Engineer: The target is a Paenibacillus coat protein, and the site is a patch of strands with flanking loops.

Target: MMRKSSKVVKSSRKVRSSNSSGGTGTKGSVRSSYSRAVFSTGILRRNPGTNFALVDLVNLGYANALRMTVQVFDWSSGLPVALTLTPCNTTKCFVSLAPGTSNFIYADVSSVQYKYEVRISRSTANRNVILNVFGLSQEPLTPQTGNNVLQHALVRIR

Starting minibinder: GKIYTKEEVFEKFGDKAKEIMKENANTPQEMFIKITKHLKSQGVILADGEPASTMAEIMIDVYYAEVVEPILNQ

The two are predicted to dock like this:
């Protein structure tokens, strides 16, 4: 029942269909086309001073929440080991950020021997976002050379 | 477990996911965890190899776009 793209219903037009409507012969087509963009820092060699990998984010929008997921992987073994994130206390941290607000998410990376990666997933429908990744020392919380990735340097990997 | 496309997950599990989202509307991480846990408990494996948690993110995005945002933006 469903094709994809932006079938905006309001003006019908004519091209088809529906509600609506259950029967879903292709129905989930719009939903099945939804995807999330995934951005990566790439692999960062850990500066010995870096204790935290922190994602700073701002929702620059005016009306809608920004939903984002963060993961941090220790790659030191050559295989990805997911690290626990604050505030979620899980290895994949999902947040919803109200318009015009800022928040942050971080992992303790002080035990990462060699290298790590930060991944950020978000919907492609909202581009009004600021995302920066900082590698911070613990006291004071200071950005550490080589472990900071500003938004324009994040690479879309999916 | 059983292999599903994203469309099949919406068709079979969309109503339950919507229930979870309504019940957890003010705690997004709990919403995400509960949907992910439900899909895993039902043996859902995605045909494209994405984990159940990615499917939960997509289901939440669709719910916001189709249900929540139209109401808030009127």
């Amino acid at each position: 029942m469903m094709r994809k793209s932006s079938k905006v219903v309001k003006s019908s037009r004519k091209v088809r269909s529906s509600n609506s409507s259950g029967g879903t012969g292709t129905k989930g087509s719009v939903r099945s086309s939804y995807s999330r963009a995934v951005f990566s820092t790439g692999i960062l060699r850990r500066n010995p001073g870096t204790n935290f990998a922190l994602v700073d984010l701002v929702n620059l929008g005016y009306a809608n929440a920004l939903r984002m997921t963060v993961q941090v992987f220790d790659w030191s073994s050559g295989l990805p080991v997911a690290l626990t994130l604050t505030p979620c206390n899980t290895t994949k941290c999902f947040v919803s950020l109200a318009p015009g607000t800022s928040n942050f998410i971080y992992a303790d990376v002080s035990s990462v021997q060699y290298k790590y990666e930060v991944r950020i997933s978000r919907s492609t429908a909202n581009r009004n976002v600021i995302l920066n990744v900082f590698g911070l020392s613990q006291e004071p919380l200071t950005p550490q050379t080589g472990n900071n990735v500003l938004q324009h340097a994040l690479v879309r990997i999916r | 477990g059983k292999i599903y496309t994203k469309e099949e997950v919406f068709e079979k599990f969309g109503d339950k996911a919507k229930e979870i989202m309504k019940e957890n509307a003010n705690t997004p991480q709990e919403m995400f965890i509960k949907i992910t846990k439900h899909l895993k408990s039902q043996g859902v494996i995605l045909a494209d190899g994405e984990p159940a948690s990615t499917m939960a993110e997509i289901m939440i995005d669709v719910y916001y776009a189709e249900v929540v945002e139209p109401i808030l933006n009127q």

Analyst: All structures here, and all judgments of stronger, weaker or unchanged binding, are computed rather than measured. The binder's second helix covers target Phe94, its third pairs acids with target Arg31, Arg36, Arg67 and Lys92, and its first touches the Arg31 loop. Each step modifies the baseline, the best design so far.

Engineer: What happens to binding with Glu7Thr and Pro28Gln?

Analyst: It probably deteriorates sharply. Binder Glu7 normally touches target Gly28 and Ser32, while Pro28 rests against target Phe94 and Ser96. No reliable pose emerges to explain the drop.

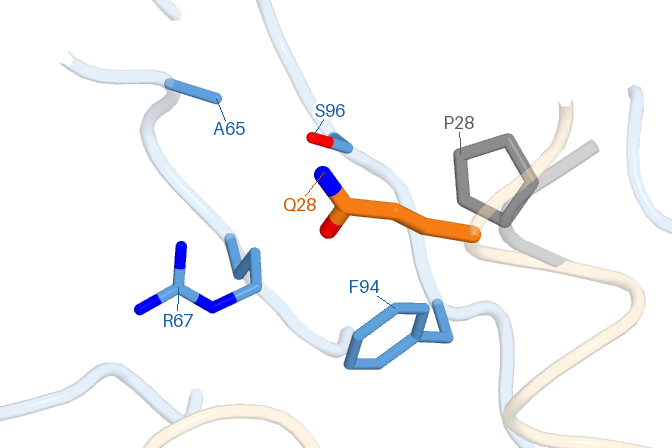
Pro28Gln, overlaid on the earlier pose near target Phe94 and Ser96, with the old side chain gray, the new orange and target residues blue. In every panel, a dashed line is a polar contact in that particular model; the text follows the consensus of the predictions, so the two can differ.

Engineer: Are Glu11Arg, Phe32Tyr and Val62Phe a help, a hindrance or neither?

Analyst: A predicted hindrance. Binder position 11 has no stable contact, and positions 32 and 62 keep their partners. Binder Glu66 loses its salt bridge to target Arg31, which may contribute.

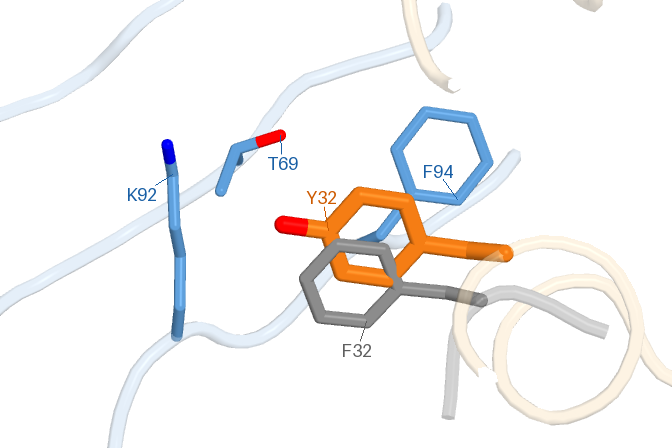
Phe32Tyr beside target Thr69, Lys92 and Phe94.

Engineer: Following Glu66Tyr and Glu69Lys, how does the binder compare?

Analyst: It is predicted to bind worse than the baseline. Removing these third-helix acids breaks salt bridges to target Arg31 and Arg67, a plausible cost, and the pose shifts.

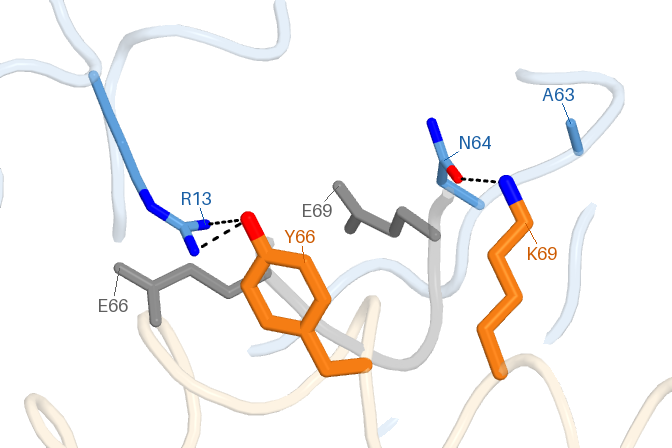
Glu66Tyr and Glu69Lys near target Ala63 and Asn64, with the old binder overlaid.

Engineer: What do Gln29Ile and Ile58Asp do?

Analyst: Binding probably falls steeply, and no dependable pose is found. Isoleucine's side chain cannot reproduce binder Gln29's hydrogen bonds to target Thr90 and the Phe94 backbone, while aspartate offers less nonpolar surface to target Arg36.

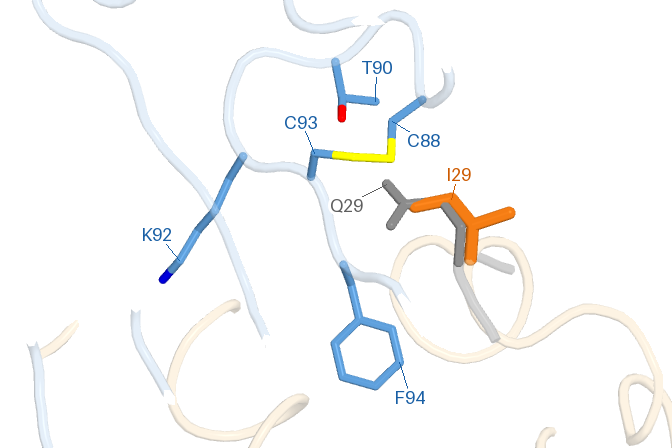
Gln29Ile beside target Cys88, Thr90 and Phe94.

Engineer: Your verdict on Gln29Asn with Val62Glu?

Analyst: A predicted help, so both enter the baseline. The shorter binder Asn29 keeps the bond to target Phe94's backbone, though here it misses Thr90. Binder Glu62 gives up valine's contact with target Tyr34 but bridges to Arg31 and hydrogen-bonds to Ser32. In the shifted pose, binder Tyr64 also bonds to target Ser96.

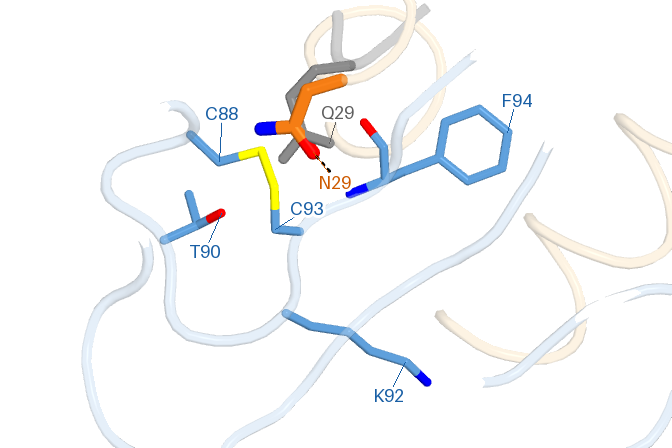
Gln29Asn beside target Cys88, Thr90 and Phe94.

Engineer: How does the binder compare after Phe10Asn and Ile58Leu?

Analyst: It is expected to bind far worse. Binder position 10 moves from target Arg31 to Val30, and position 58 from target Ser33 to Arg36. Binder Glu62 also loses target Arg31, suggesting a loosened hold on that loop.

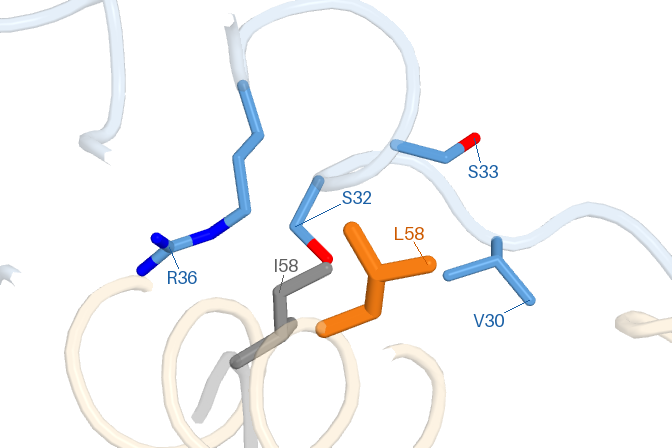
Ile58Leu near target Ser33 and Arg36.

Engineer: What happens with Thr54Asp and Ile58Tyr?

Analyst: Binding probably improves, and both carry forward. Binder Asp54 replaces a hydrogen bond to target Lys92 with salt bridges to Lys92 and Arg158, so negative charge appears to suit this spot. Binder Tyr58 keeps contact with target Ser33 and adds Arg36.

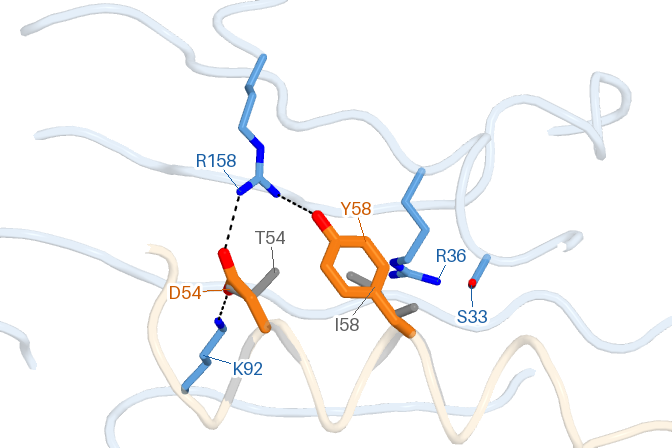
Thr54Asp and Ile58Tyr near target Ser33, Arg36, Lys92 and Arg158, with the old binder overlaid.

Engineer: Do Asp15Pro, Pro28Ala and Tyr58Leu help or hinder?

Analyst: They are predicted to hinder greatly. Binder Ala28 loses target Ser96, and Leu58 trades target Ser33 for Tyr34. Binder position 15 makes no lasting contact, but proline could disturb the first helix.

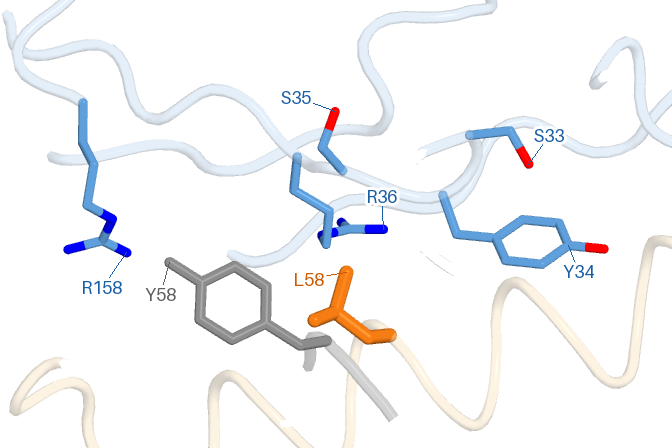
Tyr58Leu near target Ser33, Tyr34 and Arg36.

Engineer: Where do Phe32Asp, Ser53Tyr and Ile60Leu leave the binder?

Analyst: Far below the baseline in predicted binding, with no trustworthy pose. Binder Phe32 and Ile60 normally cover target Phe94, and Ser53 bonds to target Lys92. A charge against that aromatic ring may be costly.

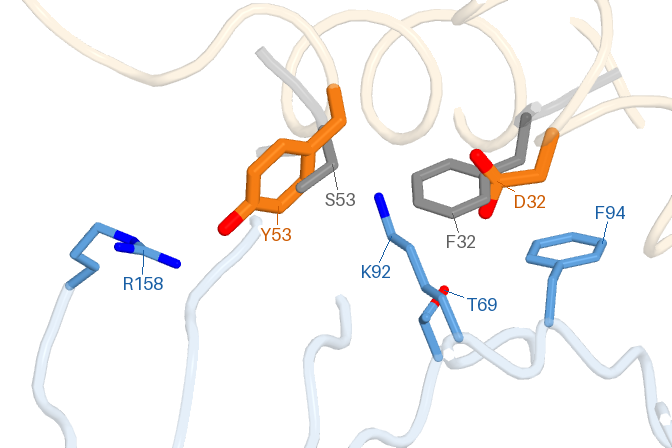
Phe32Asp and Ser53Tyr near target Lys92 and Phe94.

Engineer: What follows from Phe32Arg, Asp54Leu and Tyr58Gln?

Analyst: Binding probably weakens severely. The new contacts are uncertain, but the binder gives up two aromatic rings at the interface and the acid that pairs with target Lys92 and Arg158.

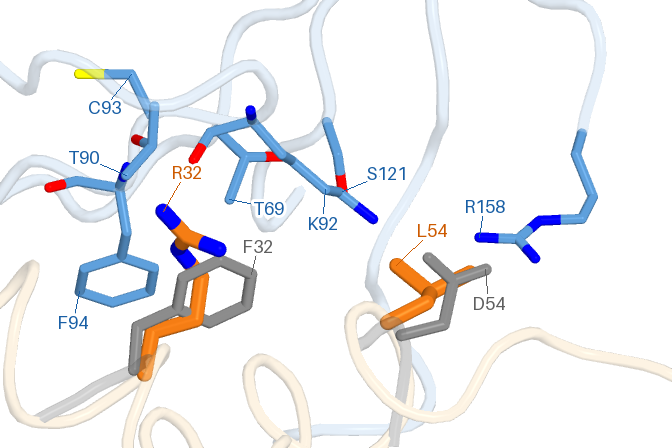
Phe32Arg and Asp54Leu, overlaid on the earlier pose near target Lys92, Phe94 and Arg158.

Engineer: Your verdict on Ile33Gln, Tyr58Ile and Glu62Lys?

Analyst: A predicted help, giving a new baseline. Binder Ile33 only grazes target Thr90, whereas glutamine hydrogen-bonds to it and to the Lys92 backbone. Binder Ile58 and Lys62 settle against target Tyr34, the lysine adding a hydrogen bond. These gains apparently outweigh the lost salt bridges to target Arg31.

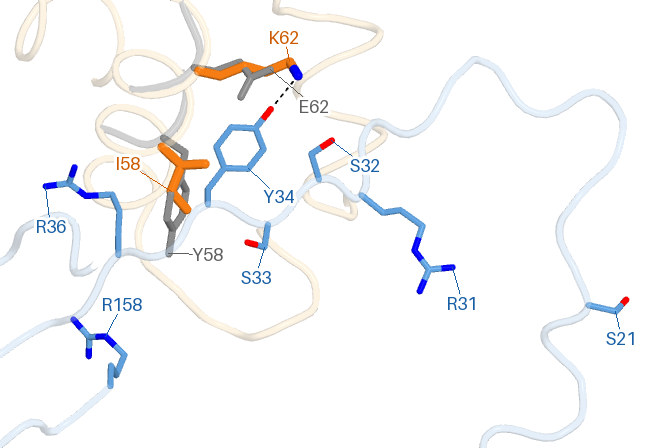
Glu62Lys and Tyr58Ile near target Arg31, Tyr34 and Arg36.

Engineer: How does the binder compare after Ser53Gln, Asp54Asn and Lys62Ile?

Analyst: Its modelled binding is far worse. Binder Asn54 offers target Lys92 a hydrogen bond in place of aspartate's salt bridges. Binder Gln53 and Ile62 still touch target Lys92 and Tyr34, respectively, but without hydrogen bonds.

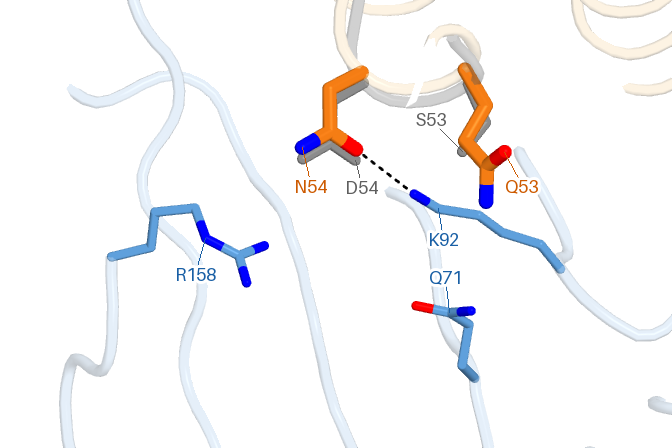
Asp54Asn and Ser53Gln near target Lys92 and Arg158, with the old binder overlaid.

Engineer: What happens with Phe32Leu and Tyr64Trp?

Analyst: Binding probably deteriorates. The smaller binder Leu32 no longer reaches target Thr69, and Trp64, lacking tyrosine's hydroxyl, touches target Ser96 without bonding. Binder Gln33 also loses its bond to target Thr90.

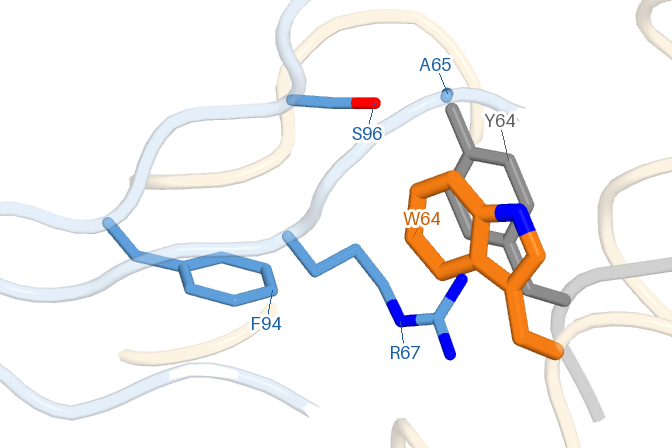
Tyr64Trp beside target Ala65, Arg67 and Ser96.

Engineer: Are Pro28Ala and Gln33Leu a help or a hindrance?

Analyst: A large predicted hindrance. Binder Ala28 retains proline's partners and adds target Val95. Binder Leu33 touches target Thr90 but cannot make glutamine's hydrogen bonds, a possible cause, though neither substitution is isolated.

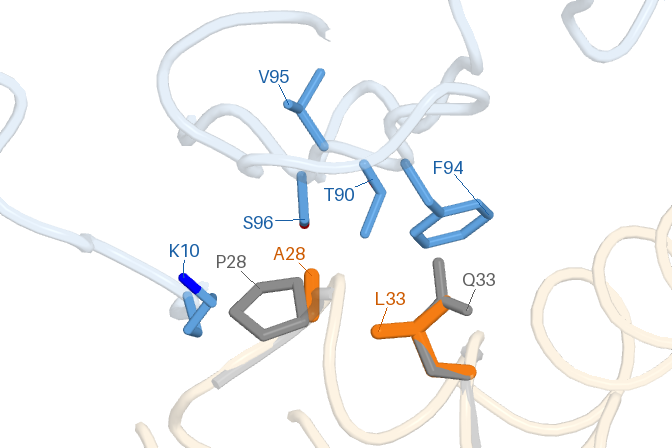
Pro28Ala and Gln33Leu near target Thr90, Phe94 and Ser96, with the old binder overlaid.

Engineer: How does the binder fare with Glu11Asp and Gln33Glu?

Analyst: It is expected to bind worse. Binder position 11 stays off the interface. Binder Glu33 keeps glutamine's shape but loses the bonds to target Thr90 and Lys92, perhaps because it lacks a hydrogen-bond donor.

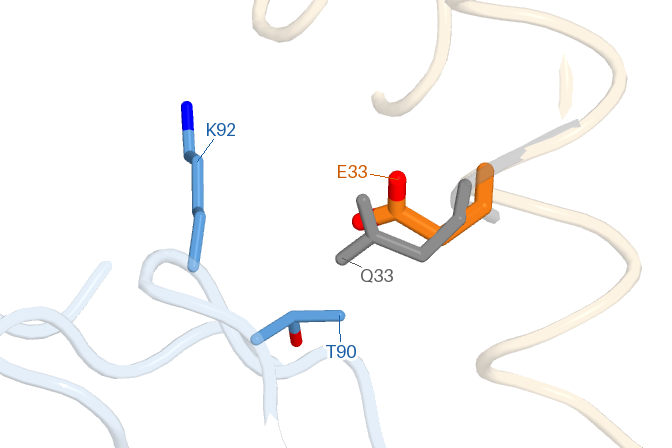
Gln33Glu beside target Thr90 and Lys92.

Engineer: What do Glu11Gln and Tyr64Thr do?

Analyst: Binding probably stays level, so the baseline stands. Binder Gln11 has no steady partner. Binder Thr64 keeps target Arg67 while losing Ala65 and Ser96, suggesting that tyrosine's hydrogen bond is dispensable.

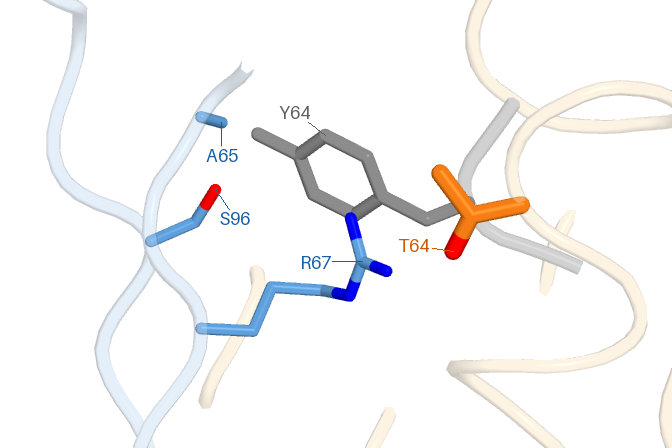
Tyr64Thr beside target Ala65, Arg67 and Ser96.

Engineer: Your verdict on Glu11Asn, Gln33Arg and Ser53His?

Analyst: A major predicted hindrance. Binder Asn11 remains unengaged, Arg33 loses glutamine's contacts, and His53 touches target Lys92 without serine's hydrogen bond. Binder Asp54 and Glu57 lose their bridges to that lysine, possibly through crowding by histidine.

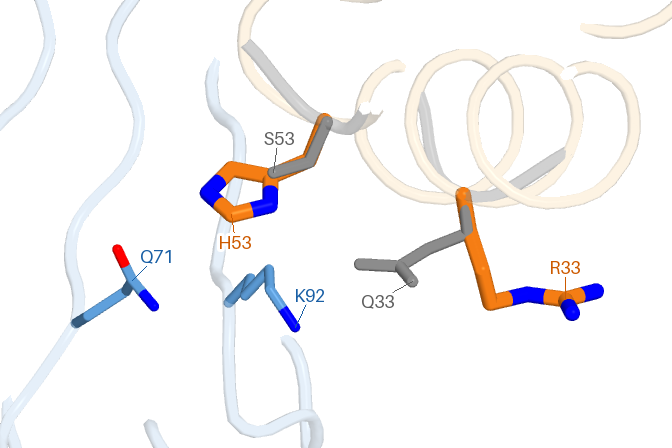
Ser53His and Gln33Arg near target Gln71 and Lys92, with the old binder overlaid.

Engineer: How does the binder compare after Asp54Glu and Asp61Ser?

Analyst: It is predicted to bind far worse. The longer binder Glu54 pairs with target Arg158 but misses Lys92. Binder Ser61 trades salt bridges with target Arg36 and Arg67 for a hydrogen bond to Arg36.

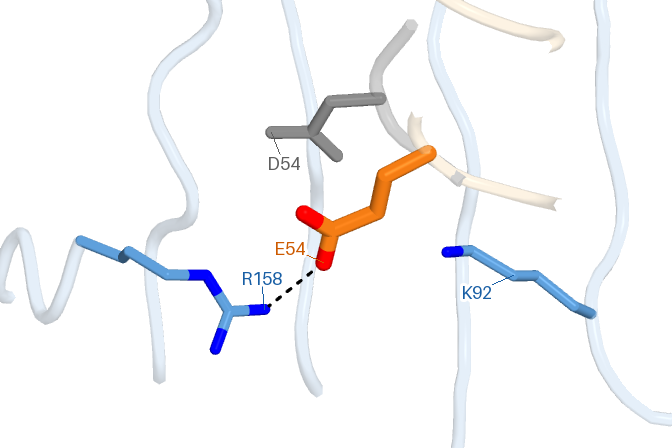
Asp54Glu beside target Lys92 and Arg158.

Engineer: Which design comes out best?

Analyst: The one carrying Gln29Asn, Ile33Gln, Thr54Asp and Val62Lys, with position 58 back at isoleucine. Its predicted binding is far better than the start's, and its interface is confidently modelled.

Sequence: GKIYTKEEVFEKFGDKAKEIMKENANTPNEMFQKITKHLKSQGVILADGEPASDMAEIMIDKYYAEVVEPILNQ

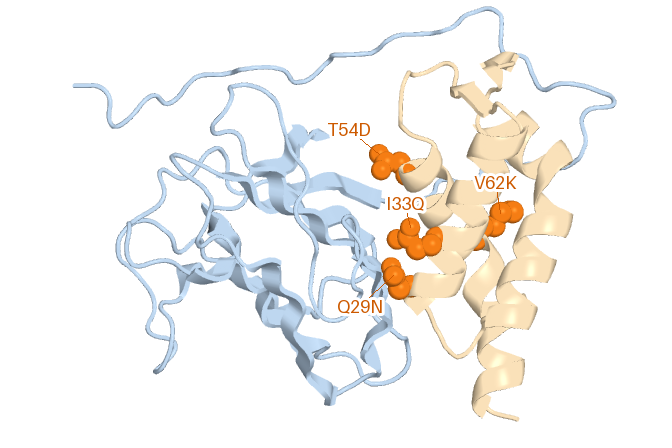
The final complex, with the target pale blue, the binder pale orange and side chains that differ from the start as orange spheres.

Engineer: What does this target want from a binder?

Analyst: Substitutions come in groups here, so individual roles are inferred. The predictions favor nonpolar binder residues Pro28, Phe32 and Ile60 around target Phe94, with amides at binder positions 29 and 33 bonding to target Thr90 and the nearby backbone. They favor binder acids Asp54, Glu57 and Asp61 facing target Lys92, Arg158, Arg36 and Arg67, alongside the binder's small, polar Ser53. Binder Ile58 and Lys62 suit target Tyr34, while binder position 64 accepts tyrosine or threonine.

They disfavor designs with charge at binder position 32, leucine or charge at 33, bulk at 53 or leucine at 58, and those that replace Pro28, Asp54 or Asp61.